Researcher: The surface to be covered, on thymidine kinase from Stutzerimonas stutzeri, combines helices, short strands and loops, with hydrophobic side chains among charged ones.

The target is: MKLEIIRGPAMSGKTTKLQEILRNAGDKGASIMAGVWSPGSLARSVERIASGSLVTTITIDDCSASQLKMLEKVCKASRWPGVTIYAVEAA

The starting binder is: SEEEQEERKEKLLLFLNIILNIAIKKGFSKKELKKIAKDYQEALKKLPEDPVEQLAALAKIAVKYLGNQ

Co-folded model of the target and the binder:
Amino acid sequence: MKLEIIRGPAMSGKTTKLQEILRNAGDKGASIMAGVWSPGSLARSVERIASGSLVTTITIDDCSASQLKMLEKVCKASRWPGVTIYAVEAA
Amino acid sequence: SEEEQEERKEKLLLFLNIILNIAIKKGFSKKELKKIAKDYQEALKKLPEDPVEQLAALAKIAVKYLGNQ
Repeated sequence: MKLEIIRGPAMSGKTTKLQEILRNAGDKGASIMAGVWSPGSLARSVERIASGSLVTTITIDDCSASQLKMLEKVCKASRWPGVTIYAVEAA
Repeated sequence: SEEEQEERKEKLLLFLNIILNIAIKKGFSKKELKKIAKDYQEALKKLPEDPVEQLAALAKIAVKYLGNQ
């Protein structure tokens, strides 16, 4: 998986950019709300969605630093190269 | 077991991801999405023991937010 981290201050349009990416992905897009997951469970949820082979785009809003670090670790393994994760860093 | 309970929680949260994905495609704002997630997480705290009743209770959240469009 490829990881794209969207950084910036609050109200900089990060969520709007993320929603546009998801909308453009259409049926091949999936969304995850970071706040309902621990770092480990977020990473496992991402892998479950990616392994289904129906999704090319995963969007994750309001990620914590520990969640982003775990996502970087999982994406470093280069599994499911056709899947891109767009993660917004929480302000 | 702790591992079994965590796996069940993850499966129920995957259903929440499906609900939120549909809501985003319908044009829900970030504030509305956070409200859906909050209601779902509160429902998770009060779920009955039966897995079928659990899914029915959480599906009611989906109908509440997506059925009004």

What kind of evidence is there?

Modeller: Structures and outcomes alike are computed, with each effect judged from a predicted interface and nothing measured in a lab. Each variant is compared with the baseline, the best design so far. Mutations are always in the binder.

Researcher: What do R8->M and L14->A do?

Modeller: Both sit in helix 1, with no known contacts because the starting design has no reliable placement on the target. The pair is predicted to be tolerated, scoring about level. Placement remains uncertain, and the baseline stays.

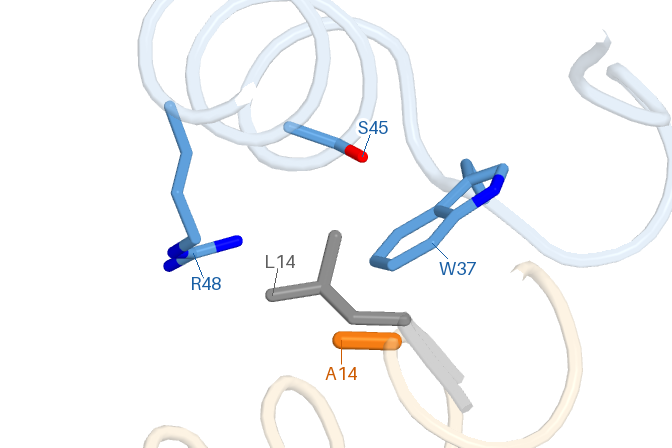
L14->A beside target W37, S45 and R48, with the old side chain gray, the new one orange and target residues blue. Dashes in these pictures mark polar contacts in a single prediction; the description keeps to bonds found in a majority of the models.

Researcher: And N17->L with N21->W?

Modeller: These helix 1 asparagines have no assignable partners either. The variant scores below the baseline. It also lacks a dependable pose, so contacts cannot say why.

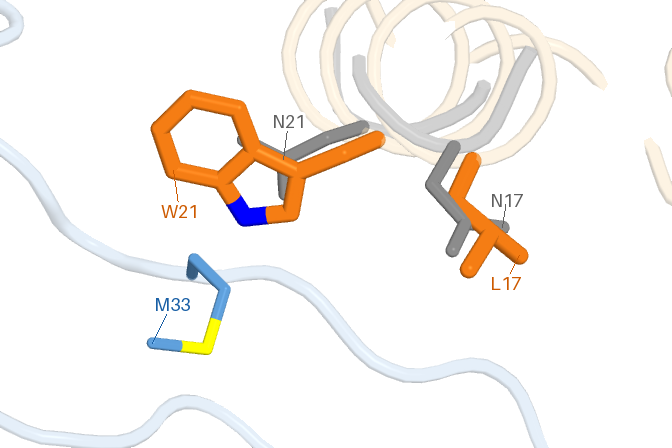
N17->L and N21->W near target M33, with the old binder laid onto the new pose.

Researcher: What about L20->F and K30->Y?

Modeller: They replace a helix 1 leucine and a helix 2 lysine, both with unknown contacts. The pair is computed to be unfavorable, and the binder still has no settled position.

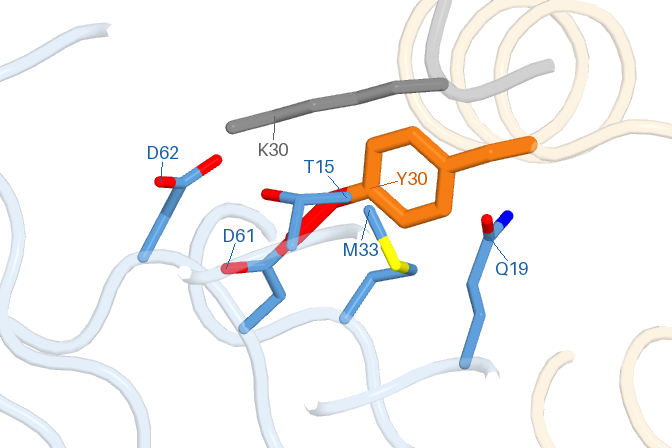
K30->Y with target T15, Q19, M33, D61 and D62.

Researcher: Suppose L20->K comes with K34->R.

Modeller: Again these lie in helices 1 and 2, without established partners. The change is predicted to be damaging. No trustworthy pose emerges to explain it.

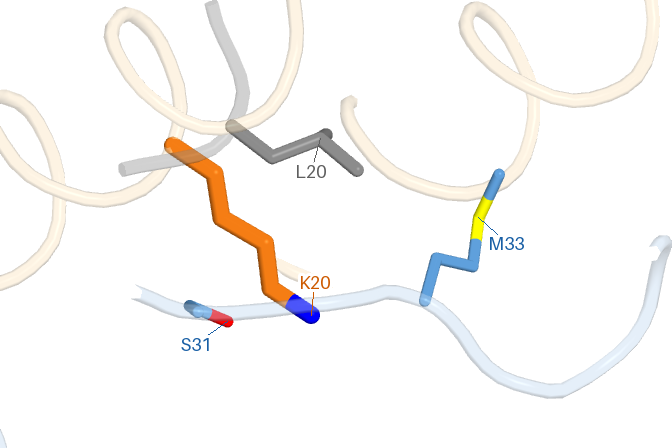
L20->K near target S31 and M33.

Researcher: How do E10->L and N21->T fare?

Modeller: Both old residues are polar, in helix 1, with undefined contacts. This variant scores far above the baseline and replaces it. The binder now has a confident pose: L10 rests against target W37, R44 and S45, while T21 touches target L22 and hydrogen-bonds to the backbone of target S31. A greasy contact and a compact polar anchor plausibly locate the helix together, though their shares cannot be separated.

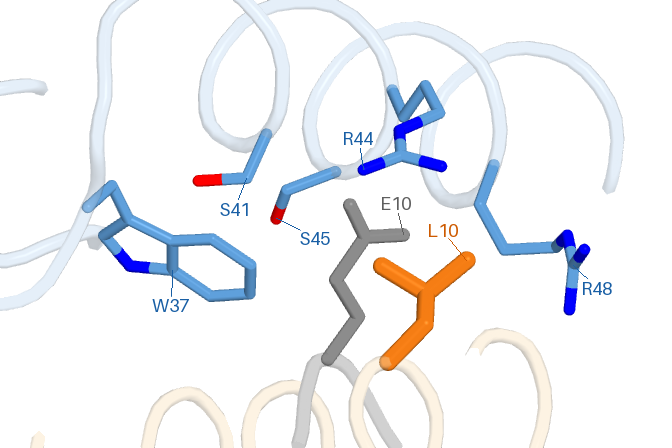
E10->L among target W37, S41, R44, S45 and R48.

Researcher: What happens with E7->Y and T21->H?

Modeller: Binder E7 forms a salt bridge with target R48, and T21 makes the contacts just described. The pair is computed to be strongly unfavorable. The pose becomes unreliable, perhaps because the charge pair is gone or histidine is too bulky beside the target strand.

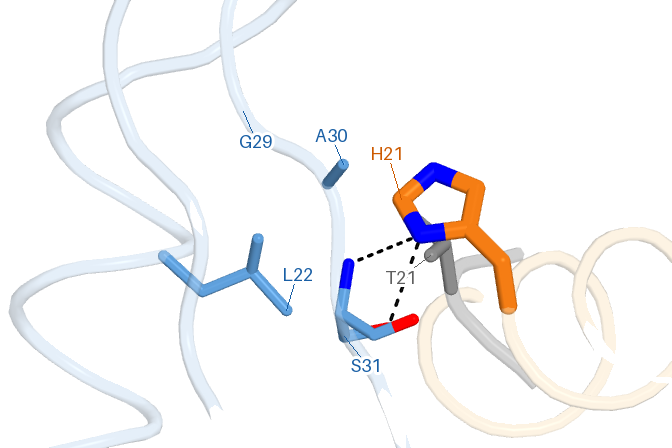
T21->H with target L22, G29, A30 and S31.

Researcher: And E2->K with L33->Q?

Modeller: Binder E2, in helix 1, has no stable contact, and L33, in helix 2, only grazes target Q19 and M33. The mutations are predicted to be advantageous and are carried forward. Neither position changes its contacts, although binder K25 now leans on target L22. Any benefit seems indirect.

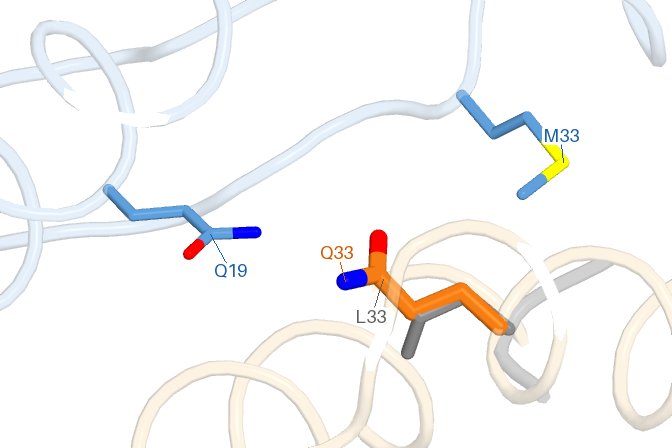
L33->Q beside target Q19 and M33.

Researcher: What about L10->E, L14->R, K26->Q and A57->K together?

Modeller: In the baseline, L10 touches target W37, and L14 lies against target S45, R48 and I49. Binder K26 in helix 1 and A57 in helix 3 have no lasting contacts. The set is computed to be favorable and becomes the baseline. E10 forms a salt bridge with target R44, while binder E7 loses its bridge to target R48. R14 packs against that same R48 despite their like charges, and Q26 and K57 stay unengaged. The new bridge may help, but these mixed changes give no clear explanation.

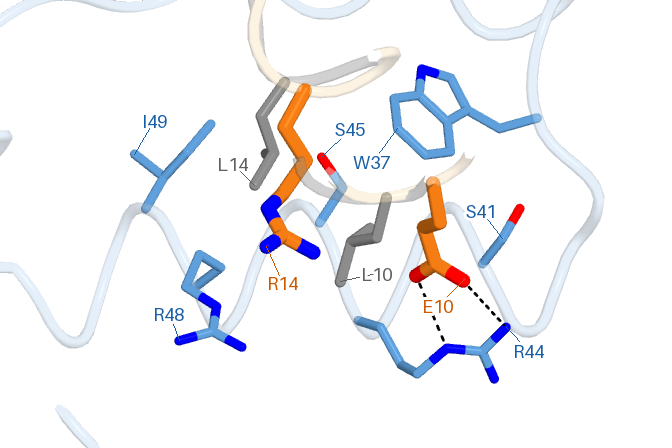
L14->R and L10->E with target W37, S41, R44, S45, R48 and I49.

Researcher: How do R14->H and K25->D compare?

Modeller: Binder R14 sits against target R48. K25, in helix 1, touches target L22 and hydrogen-bonds to the backbone of target G26. The variant scores below the baseline. H14 reaches target W37, S45 and R48, but D25 holds on to nothing. Aspartate is short and cannot donate lysine's hydrogen bond, which may outweigh anything histidine adds.

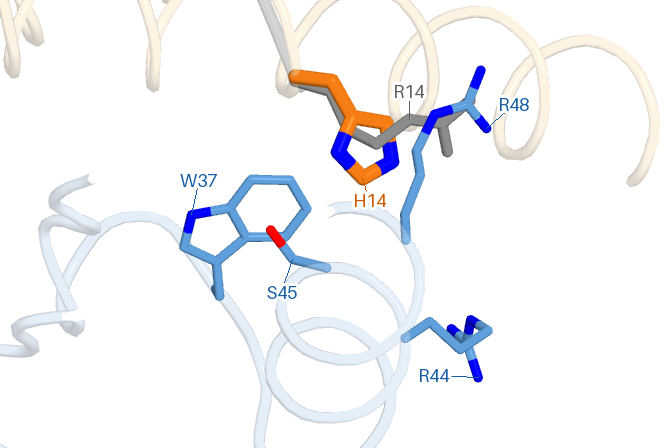
R14->H with target W37, R44, S45 and R48.

Researcher: What do L13->N and Q41->K do?

Modeller: Binder L13, in helix 1, packs against target W37, and Q41, in helix 2, against target V36. The pair is predicted to be severely damaging. N13 touches both and hydrogen-bonds to the V36 backbone, while K41 only brushes V36. Binder E10 and R14 gain contact with target W37, and binder N17 trades its hydrogen bond to target S45 for one to the target M33 backbone. The new contacts apparently fail to repay putting more polar groups on a hydrophobic patch.

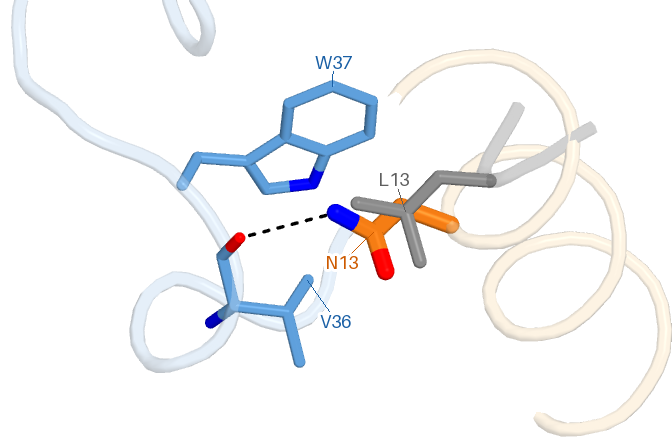
L13->N beside target V36 and W37.

Researcher: And I24->V with G27->A?

Modeller: Binder I24, in helix 1, rests on target Q19 and L22, whereas loop residue G27 has no consistent partner. This scores far below the baseline, and confidence in the pose is lost. Valine may reach too little, or the turn may need a backbone shape that suits glycine.

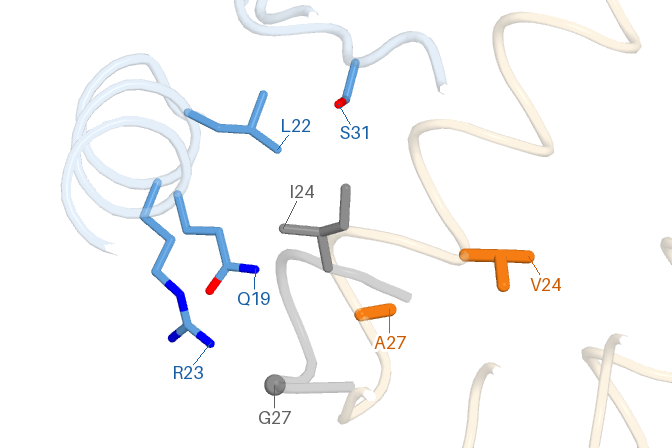
I24->V and G27->A near target Q19, L22, R23 and S31, with the variant laid onto the earlier design's pose.

Researcher: What about K25->E and G27->P?

Modeller: Binder K25 engages target L22 and G26, and G27 sits in the loop just beyond it. The combination is computed to be highly unfavorable. No dependable pose remains. Glutamate cannot donate lysine's hydrogen bond and proline restricts the turn, so either could be responsible.

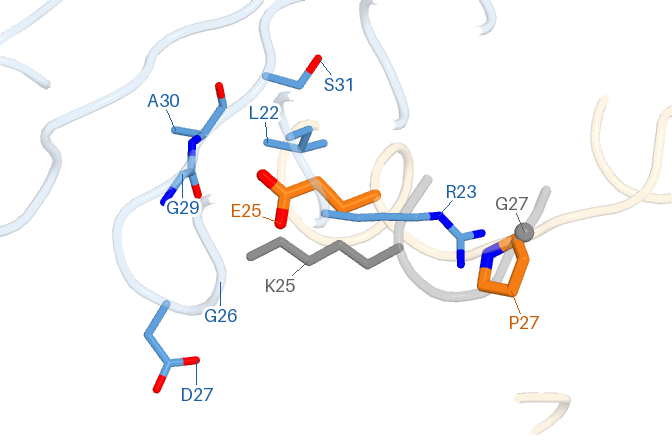
K25->E and G27->P near target L22, R23, G26 and D27, with the variant laid onto the earlier design's pose.

Researcher: How does the binder take N17->F, K25->I, K30->H and K34->M?

Modeller: Binder N17 touches target I32 and hydrogen-bonds to target S45, and K25 meets target L22 and G26. Binder K30 hydrogen-bonds to target T15 and forms salt bridges with target D61 and D62, while K34 skims target M33. The set is predicted to be very damaging, leaving the placement uncertain. Removing several polar anchors at once is the likely cause.

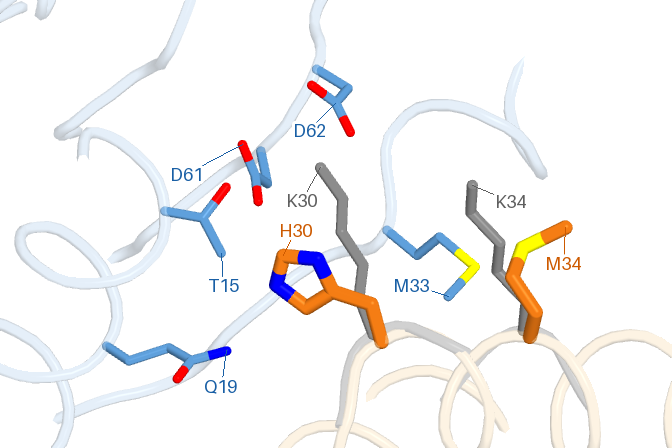
K30->H and K34->M near target T15, Q19, M33, D61 and D62, with the variant laid onto the earlier design's pose.

Researcher: And R14->E with I24->K?

Modeller: Binder R14 adjoins the similarly charged target R48, and I24 covers target Q19 and L22. The variant scores below the baseline. Yet E14 forms a salt bridge with target R48 and a hydrogen bond to target S45, and binder N17 gains packing and a hydrogen bond with target W37. K24 still touches target L22 but meets Q19 through a backbone hydrogen bond instead of packing. Losing isoleucine may be the cost, though the glutamate cannot be cleared.

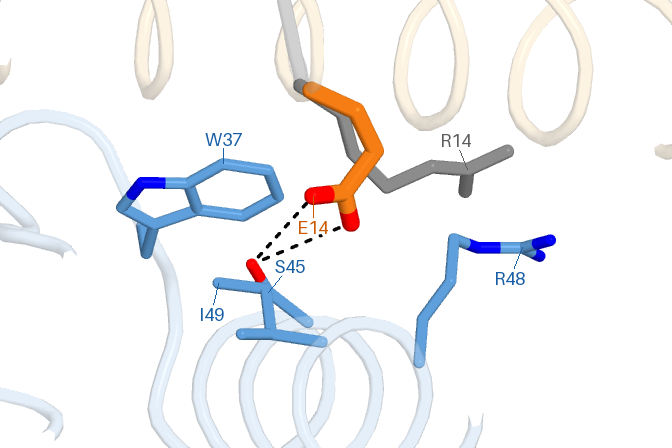
R14->E with target W37, S45, R48 and I49.

Researcher: What comes of E10->Y and F15->I?

Modeller: Binder E10 pairs with target R44, while F15, also in helix 1, has no regular target contact. The mutations are computed to be favorable, and both enter the baseline. Y10 lies against target W37, S41 and R44 and hydrogen-bonds to the backbone of R44 and S45. Binder E7 takes over the bridge to target R44, and binder N17 packs and hydrogen-bonds with target W37. Tyrosine's broad ring and hydroxyl seem suited to this partly aromatic, partly polar spot. I15 makes no steady contact, but could contribute through the fold.

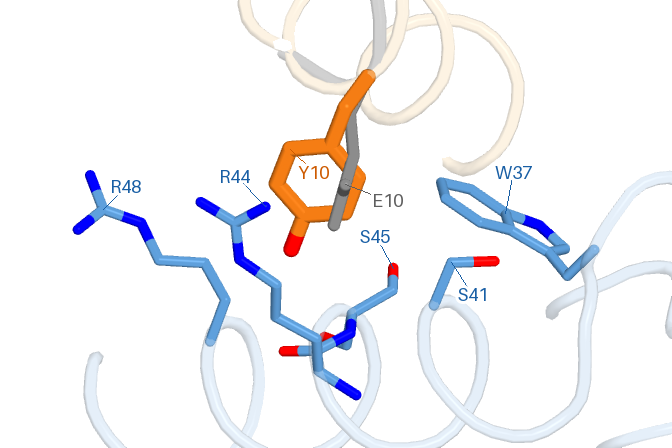
E10->Y among target W37, S41, R44, S45 and R48.

Researcher: What about Y10->D with Q41->K?

Modeller: Binder Y10 has that spread of contacts, and Q41 rests on target V36. The result scores far below the baseline. D10 offers only a salt bridge to target R44, binder E7 loses its own, and binder N17 stops packing on target W37. K41 still touches target V36. The missing ring is a plausible cause, but Q41->K has now featured in two large drops and is also suspect.

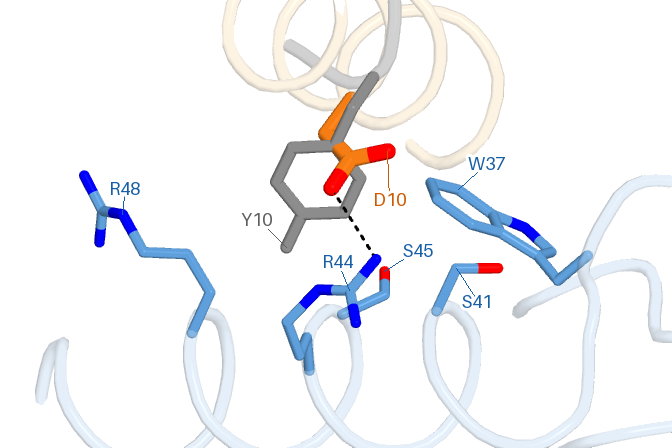
Y10->D with target W37, S41, R44, S45 and R48.

Researcher: And Y10->E, R14->E, N17->V and K30->N?

Modeller: Binder Y10 lies by target W37 and R44, R14 by target R48, N17 by target I32, W37 and S45, and K30 by target T15, D61 and D62. Together the mutations are predicted to be heavily damaging. E10 bridges to target R44 and R48, and E14 to R48. However, V17 keeps only target I32, and N30 just grazes target T15 and Q19. Binder E7 loses its bridge, and T21 its packing on target A30. The added charge pairs evidently do not make up for the other losses.

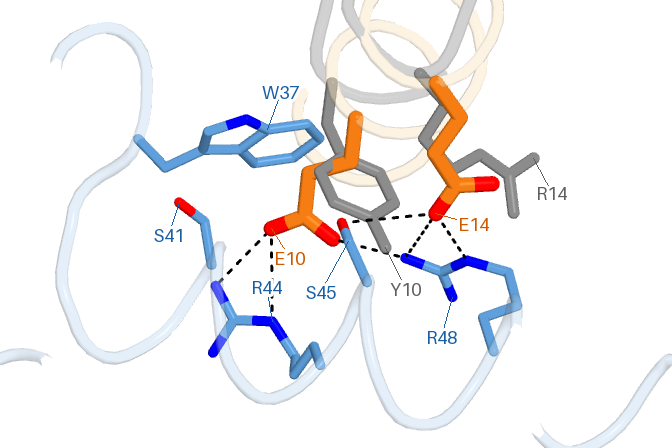
Y10->E and R14->E with target W37, S41, R44, S45 and R48.

Researcher: Which design is best overall?

Modeller: The baseline that gained Y10 and I15. It scores far above the start and has a confidently predicted interface.

Its sequence is: SKEEQEERKYKLLRILNIILTIAIKQGFSKKEQKKIAKDYQEALKKLPEDPVEQLAKLAKIAVKYLGNQ

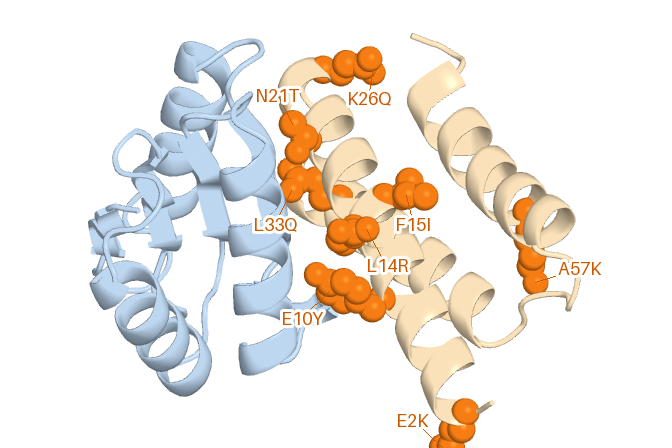
The whole final complex, with the target pale blue, the binder pale orange and side chains that differ from the start as orange spheres.

Researcher: What does this target want from a binder?

Modeller: The predictions favor an interface carried mainly by helix 1, though no mutation appears alone, so each preference is an inference. Binder Y10 supplies a ring and hydroxyl near target W37 and R44, with E7 providing the neighboring salt bridge and R14 packing on target R48. Hydrophobic binder L13, L16, L20 and I24 cover target W37, V36, M33 and L22. Compact polar side chains suit binder 17 and 21, where asparagine hydrogen-bonds to target W37 and S45, and threonine to the target S31 backbone. Lysines suit binder 25, beside target L22 and G26, and binder 30, facing target D61 and D62. From helix 2, A37 and Q41 rest on target M33 and V36.

The predictions disfavor variants with bulky rings at binder 17 or 21, polar residues at 13 or 24, acids at 25, lysine at 41, or replacements for G27 or K30. They also caution against giving up packing and hydrogen bonds just to add salt bridges to the target's arginines.